Client: My target is the beta subunit of indolepyruvate oxidoreductase from Eubacteriales, possibly just one domain. The site spans helices, a strand and nearby loops.

Target: MKTKNIMIVGVGGQGTLLTSRILGGLAMDAGYDVKLSEVHGMAQRGGSVVTFVRYGDQVAEPIVEEGLADVIIAFERLEALRYAHFLKPDGVMILNDWRIDPMPVVIGAAQYPEHIIETLEQTHKVYTINATEEAKKLGNPRVFNMIVLGMASRHMDFSRDQWYQVIEKAVPPKTIEINKKAFETGAAQ

Starting nanobody: QVQLVESGGGLVQAGGSLRLSCAVSGRTTDNDPFGWFRQAPGKEREFVATIVEKIDFTLYADSVKGRFTISRDTAKNMVFLQMNSLKIEDTALYYCAVIVSDYISLSPKPERYNYWGQGTQVTVSS

Predicted structure:
Amino acid sequence: MKTKNIMIVGVGGQGTLLTSRILGGLAMDAGYDVKLSEVHGMAQRGGSVVTFVRYGDQVAEPIVEEGLADVIIAFERLEALRYAHFLKPDGVMILNDWRIDPMPVVIGAAQYPEHIIETLEQTHKVYTINATEEAKKLGNPRVFNMIVLGMASRHMDFSRDQWYQVIEKAVPPKTIEINKKAFETGAAQ
Amino acid sequence: QVQLVESGGGLVQAGGSLRLSCAVSGRTTDNDPFGWFRQAPGKEREFVATIVEKIDFTLYADSVKGRFTISRDTAKNMVFLQMNSLKIEDTALYYCAVIVSDYISLSPKPERYNYWGQGTQVTVSS
């Protein structure tokens, strides 16, 4: 298996850590090598969290270079725009269509960009869902990351059983059923 | 440059419990994956469990899931394996290992780990 490069971007507290743990566990359970790397502070907003998840039969040490990501999973609209240049021309962007204003925007020192999704669609395949609102409709706003991951699963080579086994290990036992429901909500898109 | 010393092995009856310890010396970080492996006589070394403290990640081989718990005390430079409901099939030489690199590097494969202890014997009797 050739190395797959997944990039996870968001703002602190949006569940990039849980997503990376699930992807890492999924790939390890399949018998792959996994390299995880985390980068902070690449953006002016100062809350930006970027995680690279690389997996395959043998994974080289270097960080995912620009233009090499097979999938970008983005939990916030502006973060998707900031890091889109890491995506392969034929790669896929999975986007939680949600806005979190960075501090410069909150204090009036900058404007939040308009037309982000339209801009992304000019150069990349983009799949969007307002997972934050969908999670609220399910009665648990904390499962939005699982909805996004469900949509991403359609572009990855793992079975539904493999996903469920990892999810059961990664989430609190009392939340397994709601997290599976959230995953299926995303996967139906 | 990193040394790992296992302890806590011994003889135990099936259904019993043991707690293995791994004393870590040298330079490691909370990004470094620690693992437990085991080798039964006549068999190859096999993955048991791994932990990465920084991302609150643990993973267990199917054969030990629900019975074994890996943990790490970074302040004391210790890694532990709590083994409950022990079976005769758990009899093996148990090794602590670590992958030290600039990135979190996970693998179930023993050849990816760059530092190893000498092992501690666990023998489960009926």

Consultant: All structures and binding effects here are computed, not measured. Numbering runs sequentially along each chain rather than by an antibody scheme. Each step mutates the parent, the best binder so far.

Client: Take Leu59→Val/Tyr103→Gln. Leu59, in CDR2, touches target Met28 and Asp29; Tyr103, in CDR3, touches target Ser37 and Ile63.

Consultant: This is predicted to bind better and becomes the parent. Valine retains target Met28, glutamine meets target Lys35 and Pro62, and binder Leu106 gains packing against target Val34 and Leu36. CDR3 may sit more snugly, though neither mutation can take sole credit.

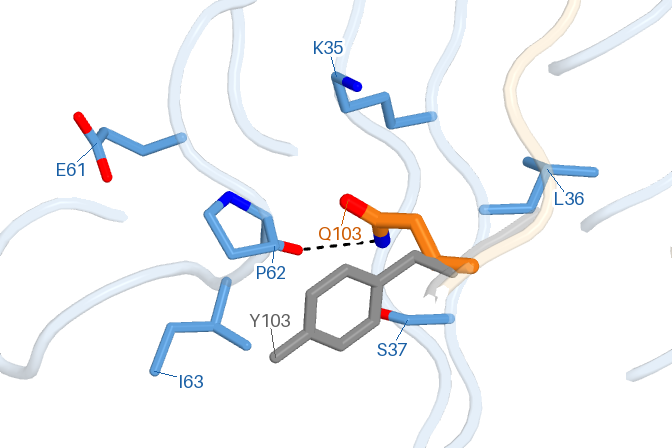
Tyr103→Gln near target Lys35, Ser37 and Pro62, with the old side chain gray, the new orange and target residues blue. In every panel, a dashed line is a polar contact in that particular model; the description keeps to bonds found in a majority of the models.

Client: What about Ser107→Tyr/Arg112→Tyr? Ser107 hydrogen-bonds to target Asp33; Arg112 salt-bridges to it and bonds to target Asp57's backbone.

Consultant: The modelled interaction gets much weaker, with no reliable placement. Bulky, neutral rings probably disrupt the polar network around that acidic patch.

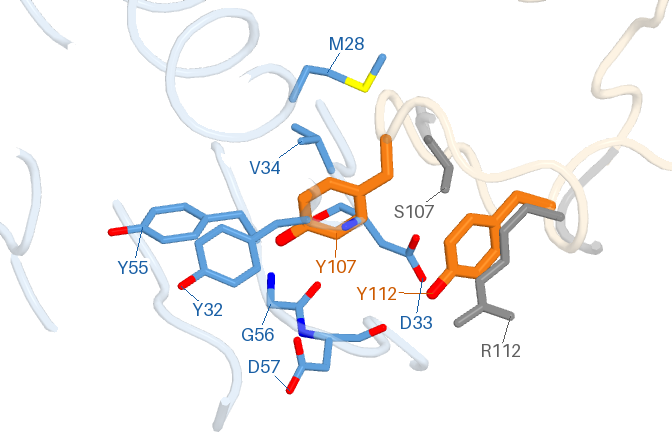
Ser107→Tyr/Arg112→Tyr laid onto the parent's pose, near target Asp33 and Asp57.

Client: And Ile55→Phe/Ser105→Arg? Ile55 rests against target Leu17, and Ser105 hydrogen-bonds to target Lys35.

Consultant: Expect a far weaker binder. Its position is uncertain, but the ring could crowd the helix, or arginine could repel the lysine.

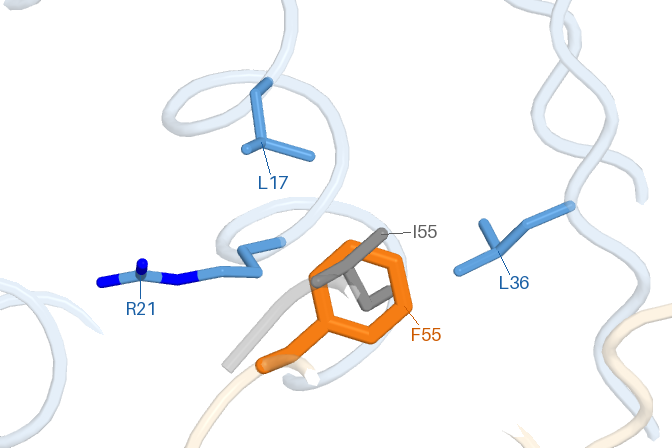
Ile55→Phe beside target Leu17, Arg21 and Leu36.

Client: Consider Ile55→Leu/Asp56→Tyr. Ile55 contacts target Leu17, while Asp56 only grazes target Arg21.

Consultant: That is expected to reduce affinity sharply. Both new residues make backbone hydrogen bonds to target Arg21, but binder Lys109 loses its salt bridge to target Asp33, and binder Arg112 its bond to target Asp57. Reshaping CDR2 may unsettle CDR3.

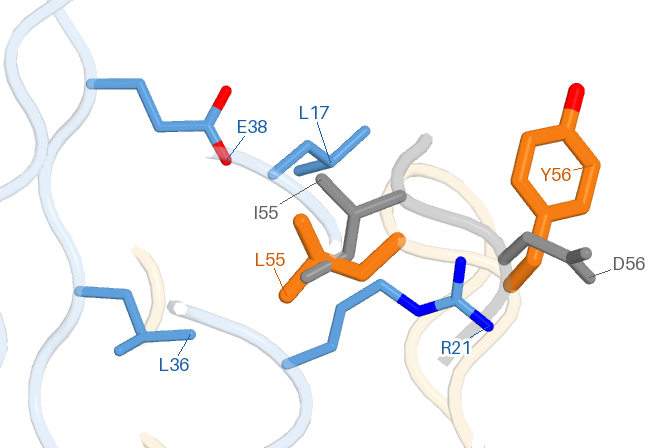
Ile55→Leu/Asp56→Tyr near target Leu17 and Arg21.

Client: How does Asp56→Asn/Lys109→Ile fare? Asp56 brushes target Arg21; Lys109 pairs with target Asp33 and bonds to target Asp57's backbone.

Consultant: It is predicted to bind much worse, without a settled pose. Isoleucine can make neither of lysine's polar links, a plausible cause that this step doesn't isolate.

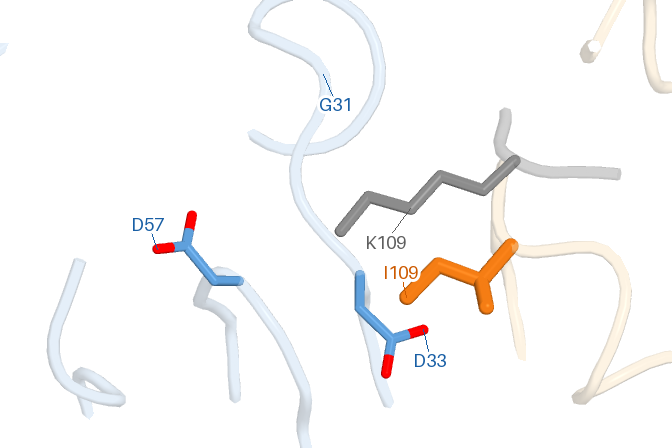
Lys109→Ile beside target Asp33 and Asp57.

Client: What does Ser105→Asp do alone? The serine hydrogen-bonds to target Lys35.

Consultant: It makes the modelled interaction far weaker, leaving the docking uncertain. An acid might seem to suit lysine, but target Asp33 is also nearby and may repel it.

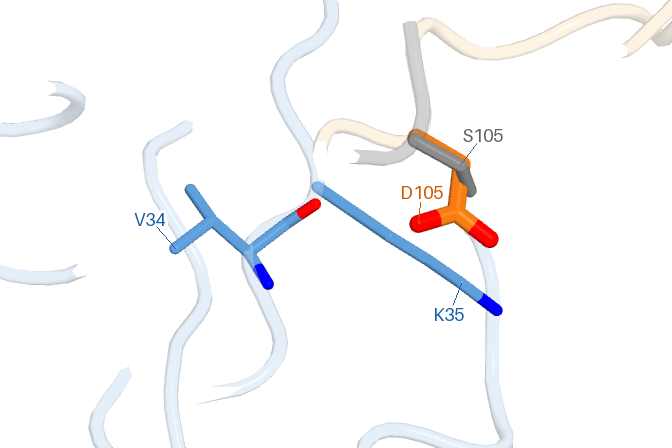
Ser105→Asp with target Val34 and Lys35.

Client: And Leu106→Phe? Leu106 nestles against target Met28, Val34 and Leu36, sharing a backbone hydrogen bond with that valine.

Consultant: This is predicted to bind worse. The ring keeps those contacts and adds target Gly24, so the contacts don't explain it; perhaps the fit is strained.

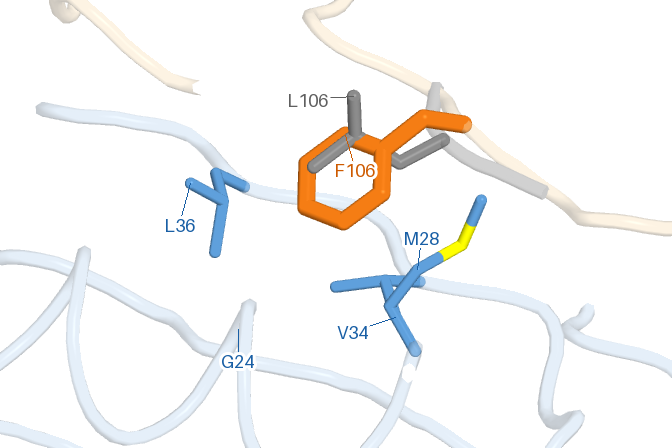
Leu106→Phe among target Gly24, Met28, Val34 and Leu36.

Client: Take Ile104→Met/Lys109→Asn. Ile104 lies against target Leu36, their backbones hydrogen-bonded; Lys109 links to target Asp33 and Asp57.

Consultant: Predicted binding is much worse, and no dependable pose emerges. Removing lysine's charge is again a suspect, although flexible methionine may also loosen the strand pairing.

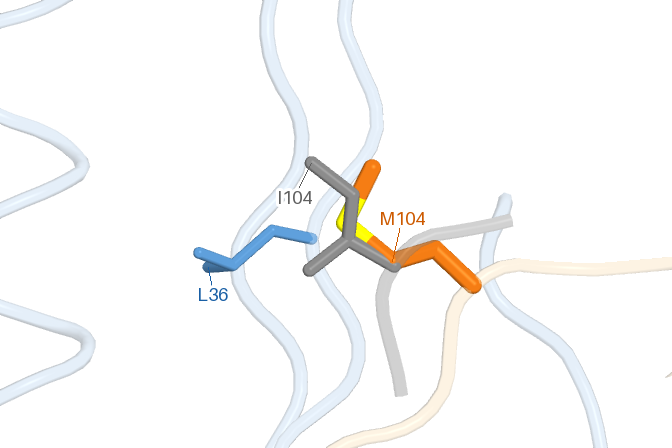
Ile104→Met beside target Leu36.

Client: What about Pro108→Lys? The proline touches target Met28 and Gly31.

Consultant: This mutation is expected to enhance affinity and joins the parent. Lysine keeps target Met28, which binder Thr50 and Phe57 now reach too, and binder Asp56 gains a backbone hydrogen bond to target Arg21. Releasing proline's constraint may let both loops settle.

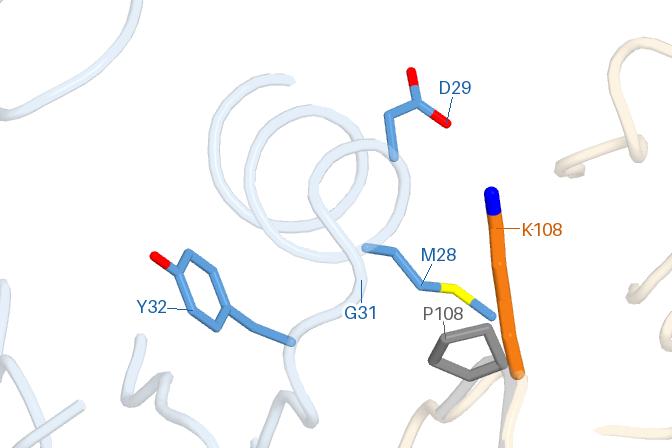
Pro108→Lys near target Met28 and Gly31.

Client: Consider Phe57→Leu/Gln103→Tyr. Phe57 covers target Arg21, Gly24, Gly25 and Met28; Gln103 meets target Lys35 and Pro62.

Consultant: The modelled interaction gets stronger, so both carry forward. Leucine gives up only the methionine, while the restored tyrosine adds target Ser37 and Glu61. Binder Ile55 gains target Ser20, and binder Lys108 bonds to target Met28's backbone, though binder Arg112 loses its bond to target Asp57. A closer helix fit or tyrosine's broader coverage could be responsible.

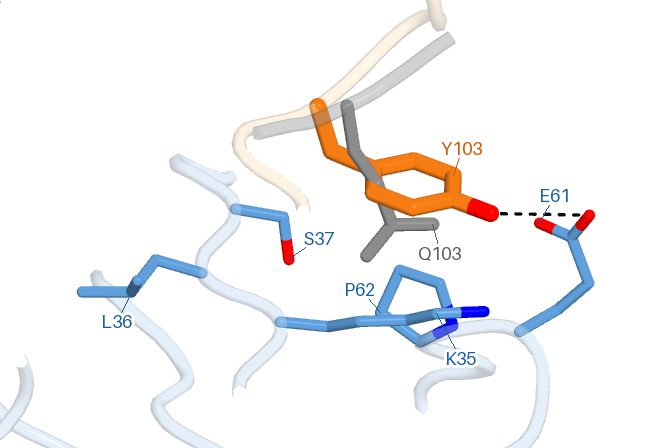
Gln103→Tyr with target Lys35, Ser37, Glu61 and Pro62.

Client: And Lys54→Ala/Ile55→Thr? Lys54 skims target Leu17 and Glu38; Ile55 touches target Ser20 and makes a backbone bond to target Arg21.

Consultant: This is expected to be a much weaker binder. Threonine meets target Leu17, which alanine just grazes. Binder Asp56 loses its bond to target Arg21, and binder Leu57 leaves both target glycines, suggesting that CDR2 slips along the helix.

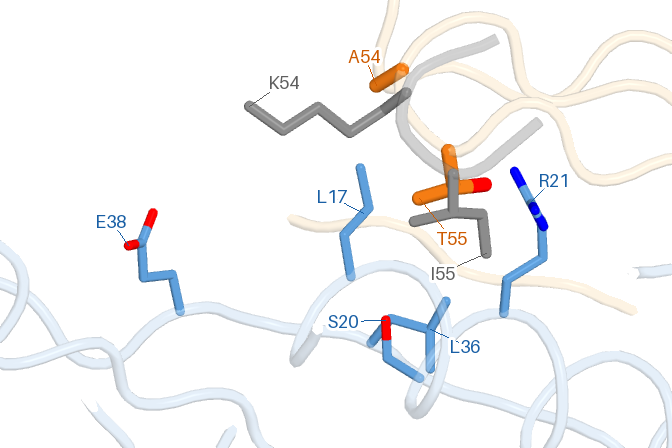
Lys54→Ala/Ile55→Thr near target Leu17, Ser20, Arg21 and Glu38.

Client: How about Lys54→Met/Val59→Phe? Lys54 lightly contacts target Leu17 and Glu38, and Val59 sits on target Met28.

Consultant: The pair is expected to reduce affinity. Met54 finds no lasting partner, while Phe59 spreads over target Gly25, Met28 and Asp29. Binder Leu57 trades the glycines for target Lys169, perhaps displaced by the ring.

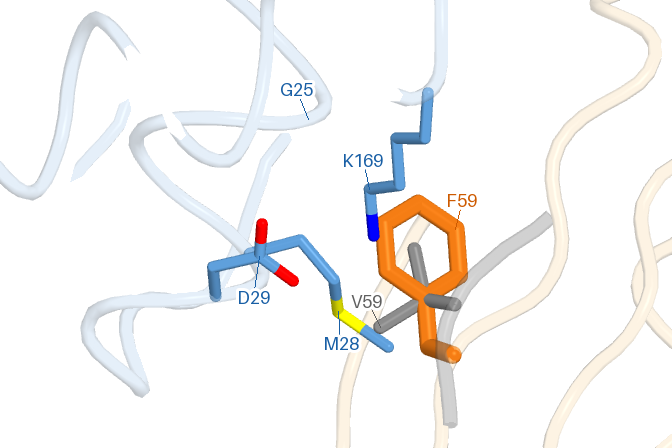
Val59→Phe among target Gly25, Met28, Asp29 and Lys169.

Client: Take Leu57→Glu/Tyr103→Val. Leu57 lies over target Arg21, Gly24 and Gly25; Tyr103 spans target Lys35, Ser37, Glu61 and Pro62.

Consultant: The modelled interaction weakens greatly. Glutamate swaps its packing for a salt bridge to target Lys169, and valine loses target Glu61. A charge pair probably cannot repay the lost nonpolar coverage.

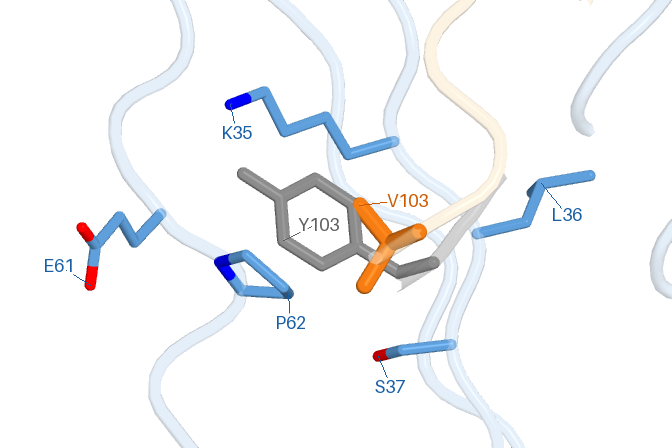
Tyr103→Val beside target Lys35, Ser37, Glu61 and Pro62.

Client: And Tyr103→Glu/Ser107→Glu? The tyrosine covers that same patch, and Ser107 hydrogen-bonds to target Asp33.

Consultant: It is predicted to bind far worse, with no trustworthy placement. The added acids may be repelled by target Glu61 and Asp33.

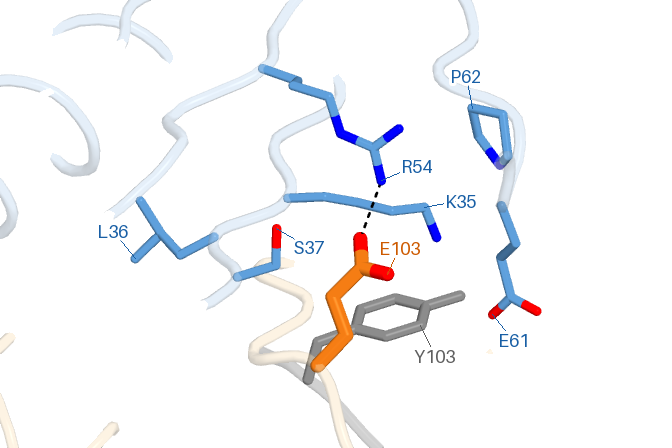
Tyr103→Glu near target Lys35, Arg54 and Glu61.

Client: What does Ser105→Tyr do? In this parent, the serine leans on target Lys35.

Consultant: Expected affinity is about the same, so the parent stays. The ring touches target Asp33 and Lys35 while binder Tyr103 loses target Glu61, possibly an even trade.

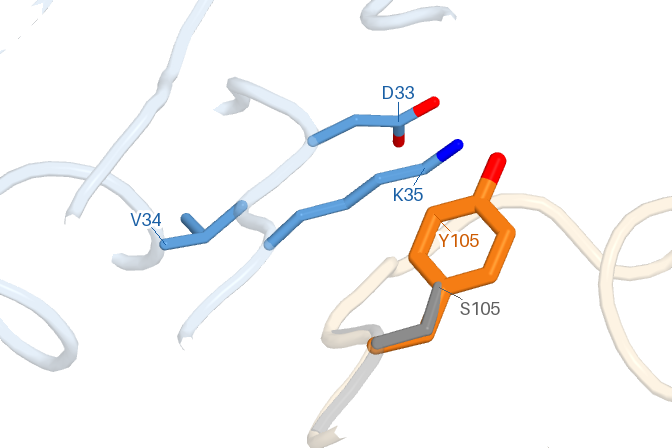
Ser105→Tyr beside target Asp33 and Lys35.

Client: Consider Thr29→Ser/Tyr103→His. Thr29, in CDR1, has no stable contact; Tyr103 touches target Lys35, Ser37, Glu61 and Pro62.

Consultant: This is predicted to bind about equally, and isn't kept. Serine remains unengaged, while histidine holds only target Lys35 and Pro62, which may be the patch's more important part.

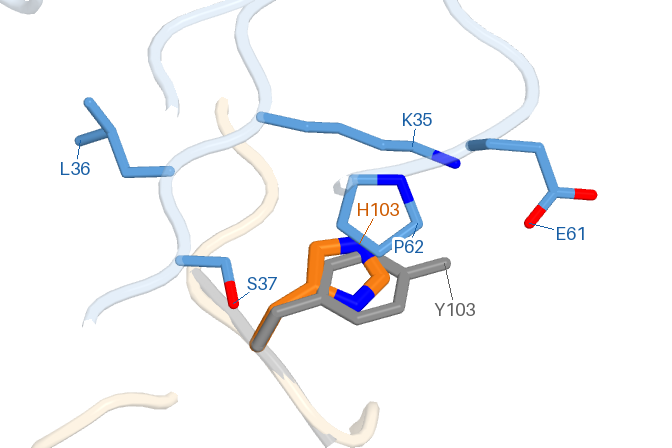
Tyr103→His with target Lys35, Ser37, Glu61 and Pro62.

Client: And Ser105→Asn, where serine touches target Lys35?

Consultant: The modelled interaction holds steady, and the parent stands. Asparagine keeps that contact, apparently another acceptable neutral residue.

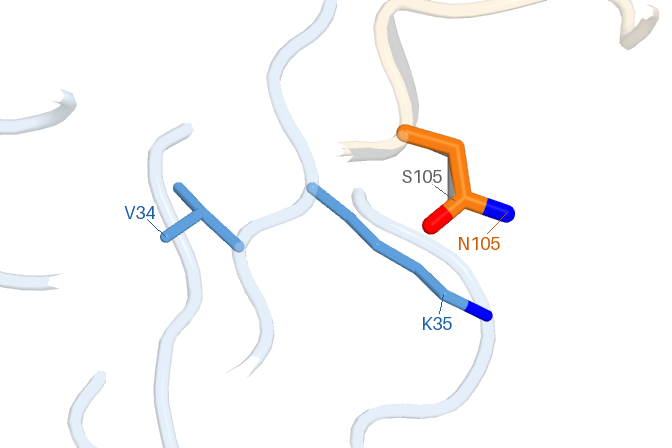
Ser105→Asn near target Val34 and Lys35.

Client: What about Asp56→Asn/Tyr103→Phe? Asp56 makes a backbone bond to target Arg21; Tyr103 covers target Lys35, Ser37, Glu61 and Pro62.

Consultant: Predicted affinity is essentially unchanged, so neither is adopted. Those contacts all persist, suggesting that the charge and hydroxyl are dispensable. That also points toward Lys109→Ile as the trouble in the earlier Asp56→Asn step.

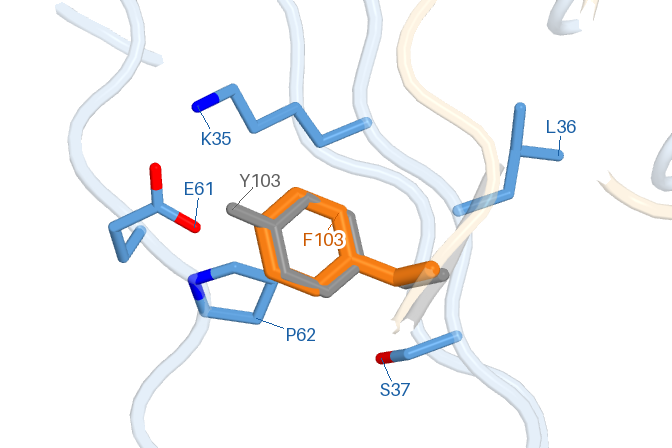
Tyr103→Phe among target Lys35, Ser37, Glu61 and Pro62.

Client: Which design comes out best?

Consultant: The one carrying Phe57→Leu/Leu59→Val/Pro108→Lys, with Tyr103 restored. It is predicted to bind far better than the start.

Final nanobody: QVQLVESGGGLVQAGGSLRLSCAVSGRTTDNDPFGWFRQAPGKEREFVATIVEKIDLTVYADSVKGRFTISRDTAKNMVFLQMNSLKIEDTALYYCAVIVSDYISLSKKPERYNYWGQGTQVTVSS

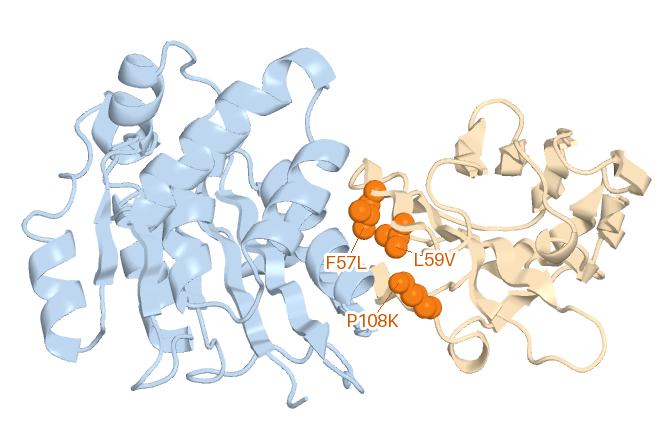
The final complex, target pale blue and binder pale orange, with side chains that differ from the start as orange spheres.

Client: So what does this target want?

Consultant: The predictions favor a CDR3 that pairs with the target strand, with aliphatic binder Ile104 and Leu106 bonding backbone to backbone with target Leu36 and Val34. Around target Asp33, they favor the binder's small, polar Ser107 and positive Lys109 and Arg112. Binder position 103 accepts several aromatic rings, 105 tolerates neutral side chains of different sizes, and 108 prefers lysine to proline. Against the target helix, the favored CDR2 has moderately sized nonpolar residues: Ile55, Leu57 and Val59.

They argue against aspartate at binder position 105 and phenylalanine at 106. Less certainly, because those mutations come in pairs, they discourage replacing Ile55, removing the charges at 109 or 112, enlarging 59, or adding acids at 57, 103 or 107.